Reshaping a nanobody against an HPt domain protein

The target is an HPt (histidine phosphotransfer) domain-containing protein from a Bacteroidota bacterium. The site is a mostly helical surface where hydrophobic side chains lie beside acidic and polar ones.

Target sequence, possibly one domain of the protein: MGVINKVQFTETFQYFDNEIVVEIIDIFLNEYPKRIEDLTKSINDVDYDNLKFNSHSIKGVIANFVAPDVEHQAKELEMMGSEKNMDGVNELFESFKISSAALVEELRELKEQYI

Starting nanobody: DVQLVESGGGVVQPGGSLRLSCVASGYTFSSDLMGWYRQAPGKEREKVAHIYYNPGPDYADSAKGRFTISRDESKNTVYLQMNSLRPEDTAAYYCRAIDIEVPRQYWGQGTLVTVSS

The predicted pose of the binder on its target:
């Protein structure tokens, strides 16, 4: 079982041209390493504002791809920034990196249905 | 809402240059891709150039070596520098943006470029 709800993914993108869906996916795939770097830096620097901001941003994109478990982890990171509380952040972020990497790979596969 | 407004089109002789500008305005957004497309009379709209934050610019074969896309984040503006213009570059040029967080694409109304003697 993958991380994407594929029925809801299809519904979300049903009114987009297939080429646009591919472009949206490719933009995220290209940005993903930088988004992880920004989150890592936010955590390492104990930068609550950027942790909140960067987590909120990636959460929004993940929500559009309908990966609810990955989205929830991004929301938890966002809340740590909002609450100015880094307790447990390293375990959460390691788990988030694993699940968001799975999302990236699942998006590469799913993209082929739109080519 | 988001609006894209192109400017800088006009009439130019073959071999000439033009610089197109596209200003993004409206509500605050971070555009993940901006780009230029063109549509000649009787033809389909085609990509000219894209600019991403990462990686760098991407060009259609017809634009490589002659056109340069660039972005000024402080002005919410993307540019297309067009050099060595040819009659076949005659078209309406459209600005495009994609925001993957919304998600949505946006188009400008276009600016006309005519290359003729």
């Amino acid at each position: 079982m993958g991380v994407i709800n594929k029925v809801q993914f299809t519904e979300t993108f049903q009114y987009f041209d297939n080429e646009i869906v591919v472009e949206i996916i490719d933009i995220f795939l290209n940005e993903y390493p930088k988004r992880i770097e920004d989150l890592t830096k936010s955590i390492n620097d104990v930068d609550y504002d950027n942790l909140k901001f960067n987590s909120h941003s990636i959460k929004g994109v993940i929500a559009n791809f309908v990966a609810p478990d990955v989205e929830h982890q991004a929301k938890e990171l966002e809340m740590m920034g909002s609450e100015k509380n880094m307790d447990g952040v390293n375990e959460l972020f390691e788990s988030f990196k694993i699940s968001s990497a799975a999302l990236v790979e699942e998006l590469r596969e799913l993209k082929e249905q739109y080519i | 809402d988001v609006q894209l407004v192109e400017s800088g089109g006009g009439v130019v002789q073959p071999g000439g240059s033009l610089r197109l500008s596209c200003v993004a305005s409206g509500y605050t957004f971070s555009s993940d891709l901006m780009g230029w497309y063109r549509q000649a009379p009787g033809k389909e709209r085609e990509k000219v150039a894209h600019i991403y934050y990462n990686p760098g610019p991407d060009y259609a074969d017809s634009a490589k070596g002659r056109f340069t896309i660039s972005r000024d984040e402080s002005k919410n503006t993307v540019y297309l520098q067009m050099n060595s213009l040819r009659p076949e570059d005659t078209a309406a040029y459209y600005c495009r943006a994609i925001d993957i967080e919304v998600p949505r694409q946006y188009w400008g109304q276009g600016t006309l470029v005519t290359v003729s003697s």

All structures and binding effects here are computed, not measured. Numbering is sequential along each chain and follows no antibody scheme.

The nanobody's third binding loop, CDR3, places Ile100 among target Ile24, Ile27, Phe28 and Val61, and its backbone hydrogen-bonds to target Asn64. CDR1 lies against target Ile27 and Glu31, and CDR2 against target Asn30. Each step swaps nanobody residues in the baseline, the best design so far.

Step 1 combines Asp32→Gly in CDR1 with Arg96→Ser in CDR3. Asp32 touches target Ile27 and the like-charged Glu31, while Arg96 forms a salt bridge with target Glu23. The pair yields a much looser predicted binder. No reliable pose emerges. Losing the salt bridge is a plausible cause, though glycine may also loosen CDR1.

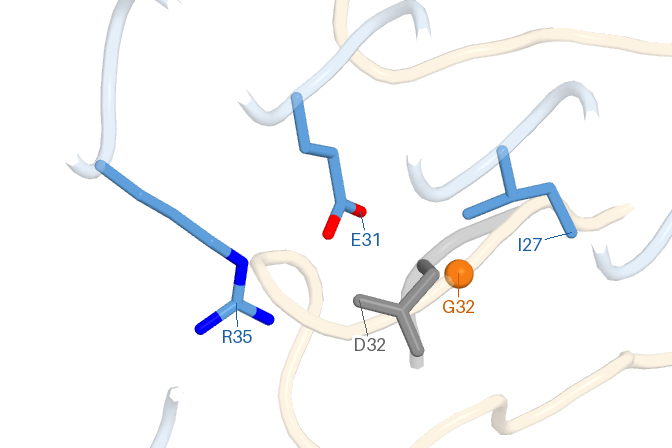
Asp32→Gly near target Ile27, Glu31 and Arg35, with the old residue gray, the new one orange and target residues blue. The close-ups each come from a single predicted structure, whose polar contacts are dashed; the description keeps to bonds found in a majority of the models.

Step 2 makes Leu33→Phe and Ile98→Phe. Both old side chains rest on target Ile27, and Ile98 also meets target Glu23. The predicted consequence is far weaker binding. The variant cannot be placed with confidence, perhaps because one or both rings are too bulky to lie against this helix.

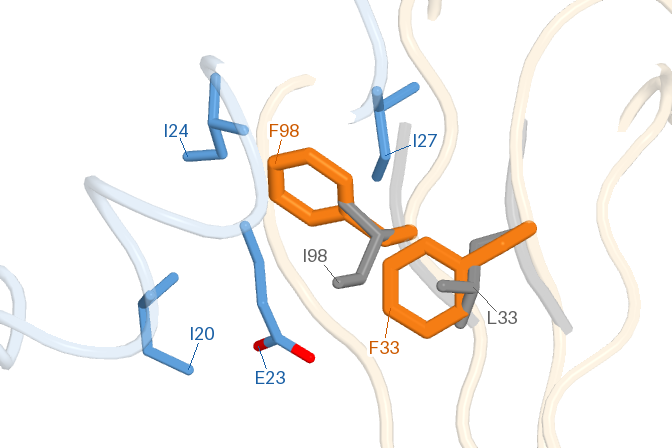
Leu33→Phe and Ile98→Phe, overlaid on the earlier pose, with target Ile20, Glu23, Ile24 and Ile27.

Step 3 replaces two prolines, with Pro55→Gly in CDR2 and Pro103→Leu in CDR3. Pro55 touches target Asn30, and Pro103 touches target Phe13 and Asn64. Predicted binding improves, and both swaps enter the baseline. Leu103 keeps the proline's partners and adds target Ile24, probably filling the hydrophobic patch more fully. Gly55 has no stable contact, but nanobody Tyr52 now meets target Asn30, while Gln105 eases away from target Ile20. Either swap could contribute to the gain.

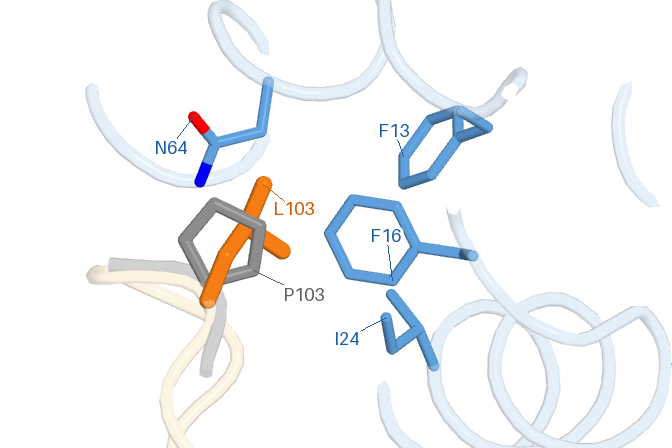
Pro103→Leu with target Phe13, Phe16, Ile24 and Asn64.

Step 4 pairs Asp32→Trp with Tyr52→Asp. In this baseline Asp32 only grazes target Ile27 and Glu31, while Tyr52 lies on target Ile27 and Asn30. The swaps yield a much looser binder in the prediction. The pose shifts, and neither new residue holds a contact. Nanobody Tyr53 gains a hydrogen bond to target Glu31, but target Glu23 loses Arg96 and Ile98 and instead neighbors nanobody Leu33 and the like-charged Asp58. That exchange of attraction for repulsion is probably costly.

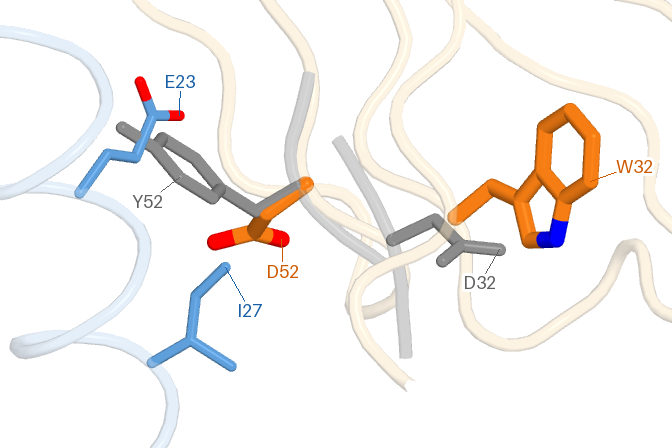
Asp32→Trp and Tyr52→Asp, with the old binder overlaid on the new pose, near target Glu23 and Ile27.

Step 5 makes Ser31→Lys and Gln105→Phe. Ser31 sits against target Glu31, and Gln105 brushes target Ile20. The computed result is a large loss of binding. Lysine near an acid and phenylalanine near isoleucine both look reasonable, and without a dependable pose the loss remains unexplained.

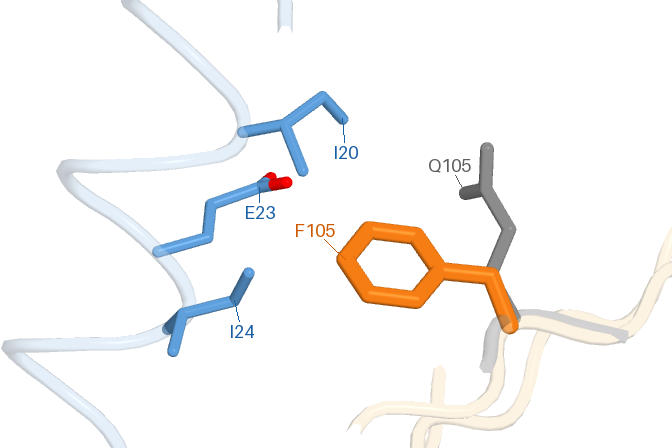
Gln105→Phe, overlaid on the earlier pose, with target Ile20, Glu23 and Ile24.

Step 6 combines Ile100→Leu with Arg104→Ala. Ile100 occupies the cluster of target Ile24, Ile27, Phe28 and Val61, whereas Arg104 has no lasting contact. Predicted binding holds, and the baseline stays. Leucine keeps the same partners and the backbone hydrogen bond to target Asn64, as might be expected of an equally large hydrophobic residue. Nanobody Asp32 also gains a salt bridge with target Arg35, without net benefit.

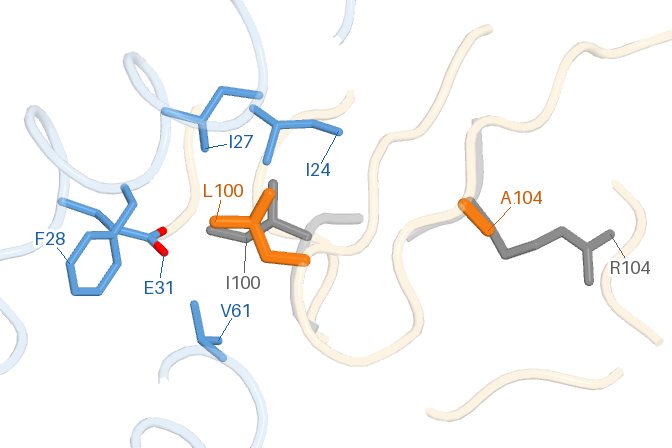
Ile100→Leu and Arg104→Ala with target Ile24, Ile27, Phe28, Glu31 and Val61.

Step 7 tests Ser31→Ile alone, replacing the serine that meets target Glu31. The swap yields a binder predicted to match the baseline and is not kept. Ile31 finds no steady partner, while neighboring Asp32 settles against target Ile27 and Glu31 and pairs with Arg35. These changes may offset one another.

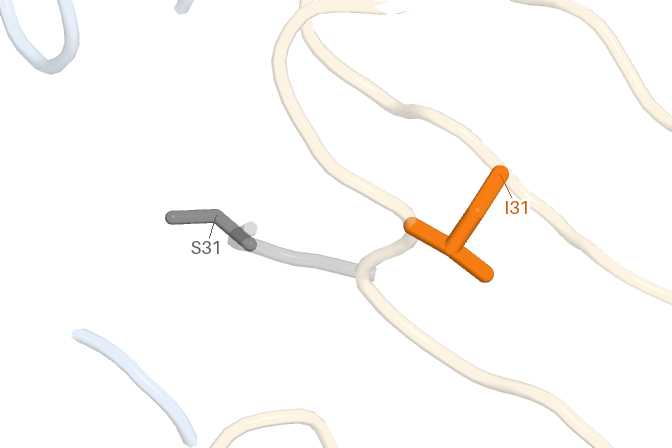
Ser31→Ile, with the old binder overlaid on the new pose and no target residue close enough to draw.

Step 8 makes Leu103→Gln, where leucine contacts target Phe13, Ile24 and Asn64. The predicted effect is far weaker binding, with no trustworthy pose. A polar amide probably suits this hydrophobic patch poorly, since burying it sacrifices hydrogen bonds to water.

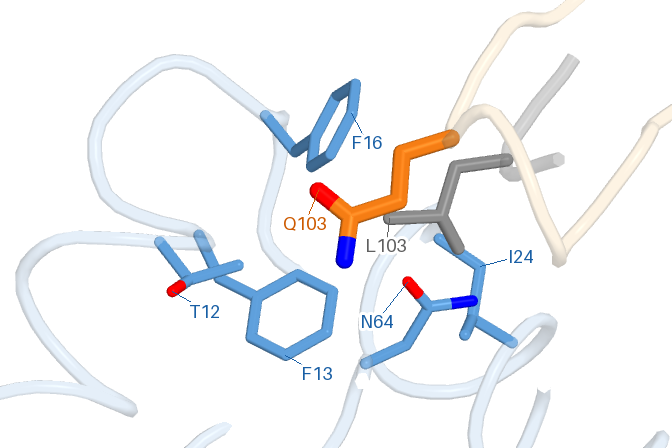
Leu103→Gln with target Thr12, Phe13, Phe16, Ile24 and Asn64.

Step 9 joins Asp32→Asn to Leu33→Ile. Asp32 lightly touches target Ile27 and Glu31, and Leu33 rests on that same isoleucine. Predicted binding worsens sharply, and no clear pose is found. Both swaps preserve size, so the lost charge or the new branching next to the backbone may be responsible.

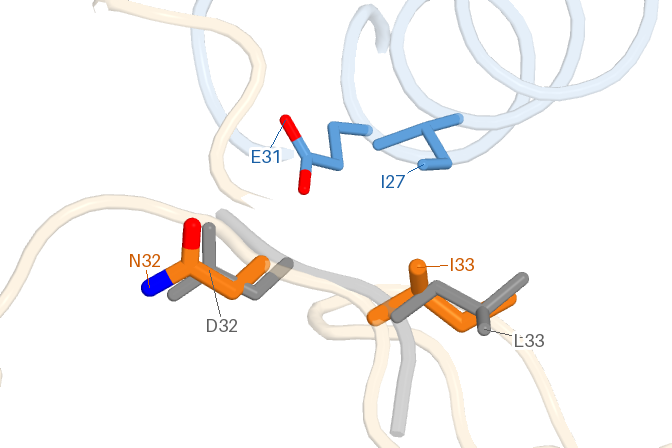
Asp32→Asn and Leu33→Ile with target Ile27 and Glu31.

Step 10 makes Ser31→Asn and Ile100→Arg. Ser31 meets target Glu31, and Ile100 sits in the hydrophobic cluster around target Phe28. Together they yield a much looser predicted binder, whose placement is uncertain. Arginine is the likelier cause, because burying a charge among nonpolar side chains is expensive, but it is not tested alone.

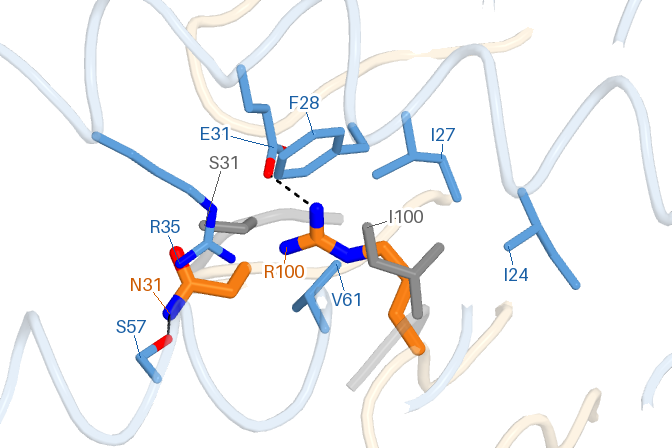
Ser31→Asn and Ile100→Arg with target residues including Ile24, Ile27, Phe28, Glu31 and Val61.

Step 11 tests Gln105→Val in CDR3, where glutamine just reaches target Ile20. The computed outcome is stronger binding, and Val105 joins the baseline. Valine lightly touches both target Phe16 and Ile20. A compact nonpolar side chain may suit this hydrophobic edge, although such faint contacts explain the gain only partly.

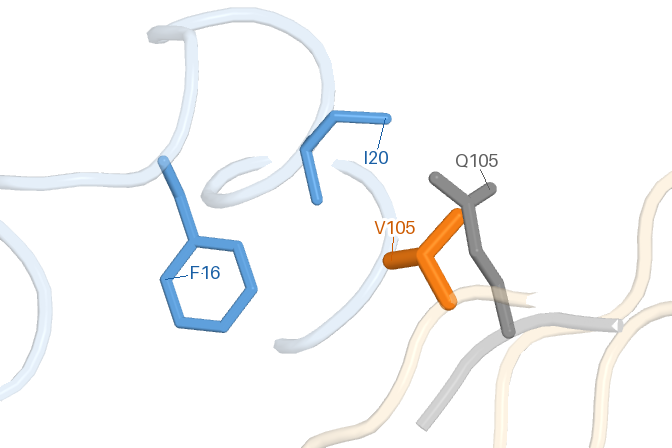
Gln105→Val with target Phe16 and Ile20.

Step 12 combines Asp32→Asn with Ile100→Leu. Asp32 now has a backbone hydrogen bond with target Glu31, and Ile100 remains in its cluster. Binding is predicted to worsen greatly. Leu100 preserves the isoleucine's contacts, but Asn32 loses the hydrogen bond and only skims target Glu31. Given step 6, suspicion falls mainly on position 32, though leucine may share the cost.

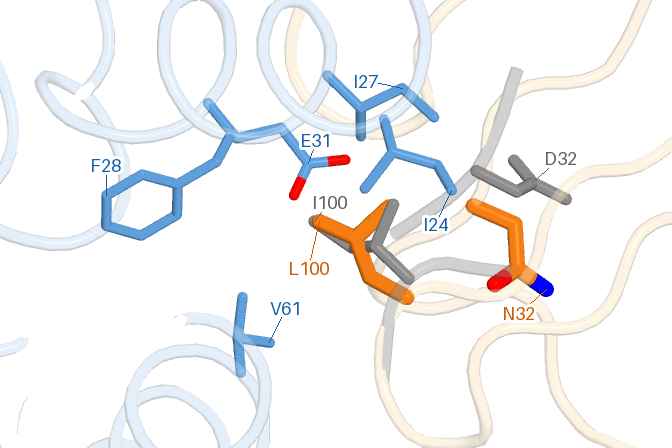
Asp32→Asn and Ile100→Leu with target Ile24, Ile27, Phe28, Glu31 and Val61.

Step 13 pairs Gly56→Thr in CDR2 with Ile100→Leu. Gly56 has no stable target contact, while Ile100 fills the hydrophobic cluster. The pair yields a looser predicted binder. Thr56 finds no partner, Leu100 retains the old ones, and nanobody Leu103 adds target Phe16. The contacts do not explain the decline.

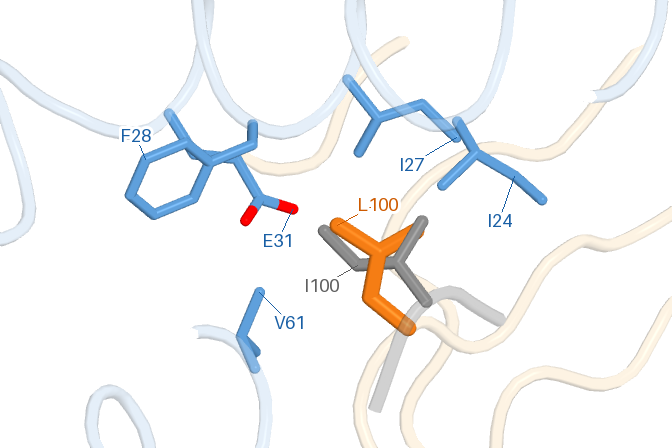
Ile100→Leu with target Ile24, Ile27, Phe28, Glu31 and Val61.

Step 14 makes Leu103→Val, shortening the side chain that touches target Phe13, Ile24 and Asn64. The predicted consequence is weaker binding. Valine contacts target Phe16 and Asn64 but loses Phe13 and Ile24, which suggests that this position needs reach as well as hydrophobicity.

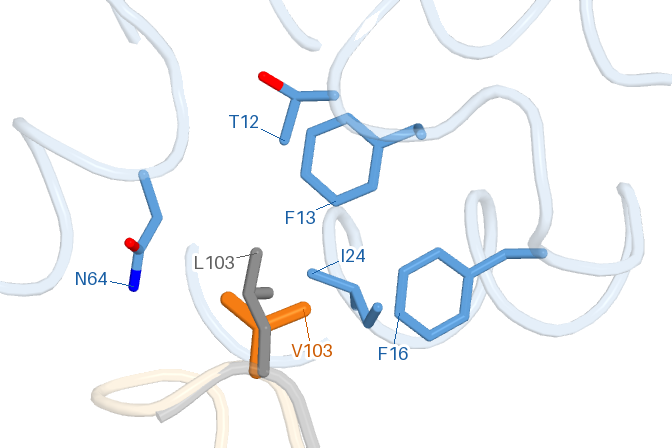
Leu103→Val with target Thr12, Phe13, Phe16, Ile24 and Asn64.

Step 15 tests Ser30→Asp in CDR1, where serine grazes target Glu31. Modelled binding holds, and the baseline is unchanged. Asp30 makes no persistent contact, so its charge probably stays far enough from the target's glutamate to matter little.

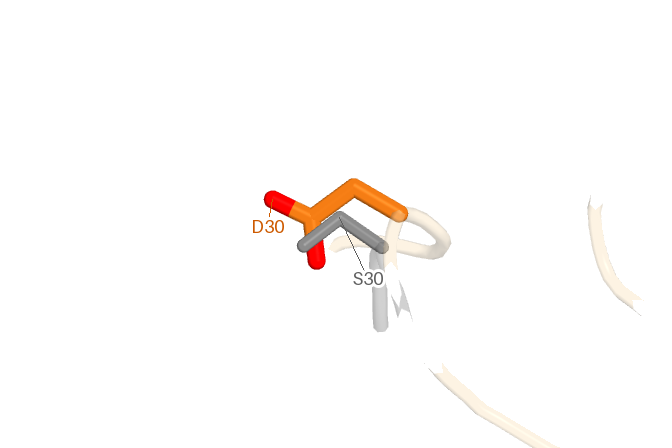
Ser30→Asp, with no target residue close enough to draw.

Step 16 makes Leu33→Pro, replacing a leucine that lies on target Ile27. The swap yields a binder predicted to be looser. Proline still touches that isoleucine, and nanobody His50 and Tyr53 gain contacts with target Glu23 and Lys34, respectively. The cost may therefore lie in the backbone, which proline constrains and deprives of an amide hydrogen.

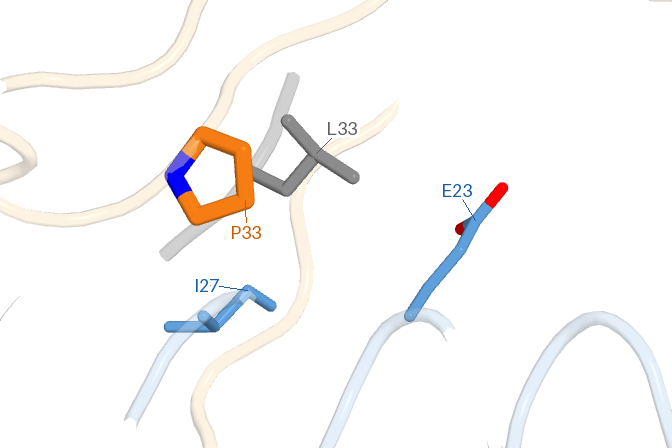
Leu33→Pro with target Glu23 and Ile27.

Step 17 combines Ser30→Tyr with Ile100→Val. Ser30 brushes target Glu31, and Ile100 contacts target Ile24, Ile27, Phe28 and Val61. The computed effect is weaker binding. Tyr30 remains marginal, while Val100 no longer reaches target Phe28 and nanobody Ile98 loses target Glu23. Valine, one carbon smaller, probably underfills the cluster, although the swaps are not separated.

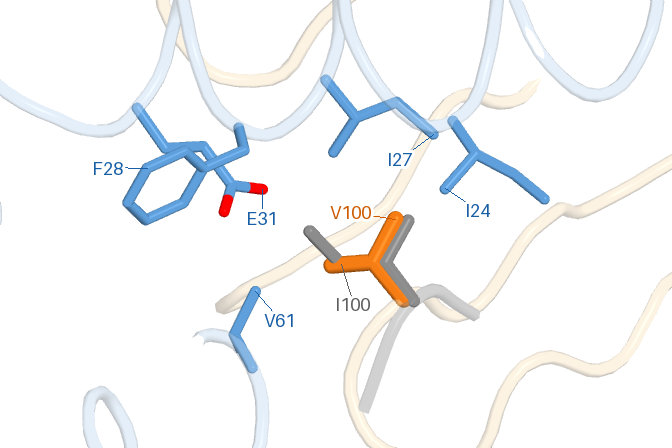
Ile100→Val with target Ile24, Ile27, Phe28, Glu31 and Val61.

Step 18 makes Ser31→Gln and Leu103→Asn. Ser31 now skims target Ile27, Glu31 and Arg35, and Leu103 rests on target Phe13, Ile24 and Asn64. Predicted binding worsens. Gln31 has no steady partner and Asn103 loses target Ile24, though nanobody Glu101 picks up target Ser57. The result fits steps 8 and 14, since asparagine is both polar and less bulky than leucine.

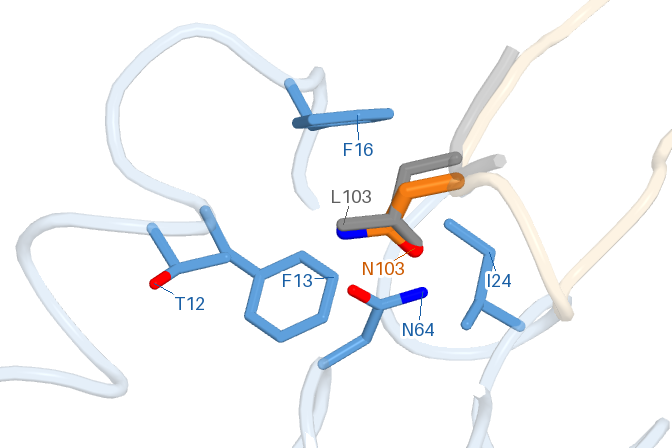
Leu103→Asn with target Thr12, Phe13, Phe16, Ile24 and Asn64.

Step 19 tests Ser31→Tyr, replacing the serine that lightly touches target Ile27, Glu31 and Arg35. The swap yields a binder predicted to be about equal to the baseline and is not kept. Tyr31 lies against target Glu31 and Arg35 and hydrogen-bonds to Asp38. Such contacts at a polar rim may do little more than replace interactions with water.

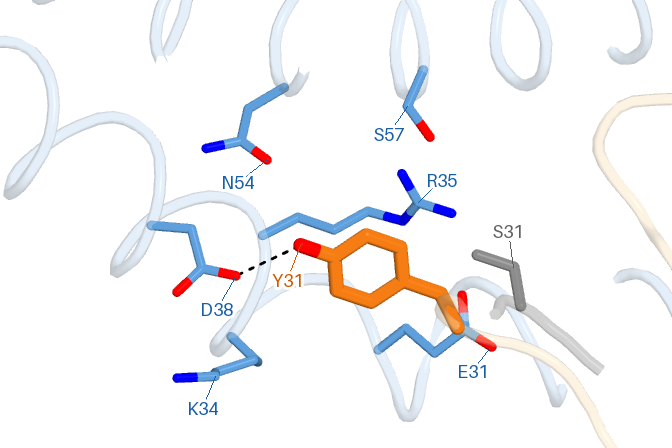
Ser31→Tyr with target residues including Glu31, Lys34, Arg35 and Asp38.

The best design carries Pro55→Gly, Pro103→Leu and Gln105→Val. It is predicted to bind far better than the starting nanobody, with moderate confidence in the modelled interface.

Final sequence: DVQLVESGGGVVQPGGSLRLSCVASGYTFSSDLMGWYRQAPGKEREKVAHIYYNGGPDYADSAKGRFTISRDESKNTVYLQMNSLRPEDTAAYYCRAIDIEVLRVYWGQGTLVTVSS

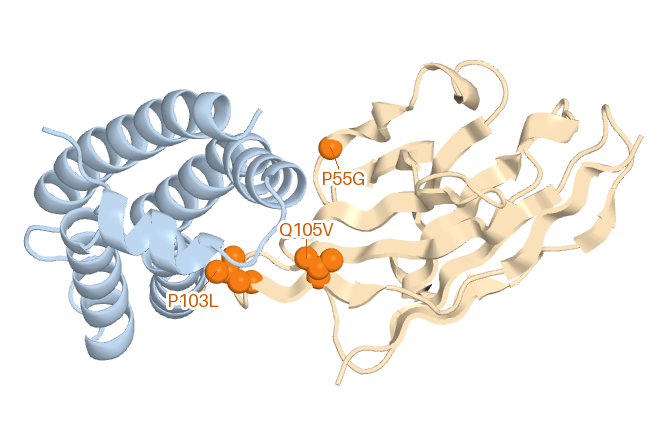
The whole final complex, with the target pale blue, the binder pale orange and side chains that differ from the start as orange spheres.

Against this target, the predictions favor well-sized aliphatic side chains on CDR3. Nanobody position 100 needs isoleucine, or possibly leucine, to span target Ile24, Ile27, Phe28 and Val61. Position 103 does best with leucine, which reaches both target Phe13 and Ile24, and position 105 favors valine over glutamine. Around this core, the favored design keeps backbone hydrogen bonds from residues 100 and 101 to target Asn64, the salt bridge from Arg96 to target Glu23, and Leu33, Tyr52 and Ile98 against target Ile27.

The predictions also favor keeping nanobody Asp32, since every variant replacing it fares much worse, although each carries a second swap. Positions 30 and 31 tolerate the single swaps tried but gain nothing from them. The clearest things to avoid are a polar or shorter side chain at 103 and proline at 33. Paired swaps further caution against a charged or smaller residue at 100, aromatic rings at 33, 98 and 105, and removing Arg96 or Tyr52.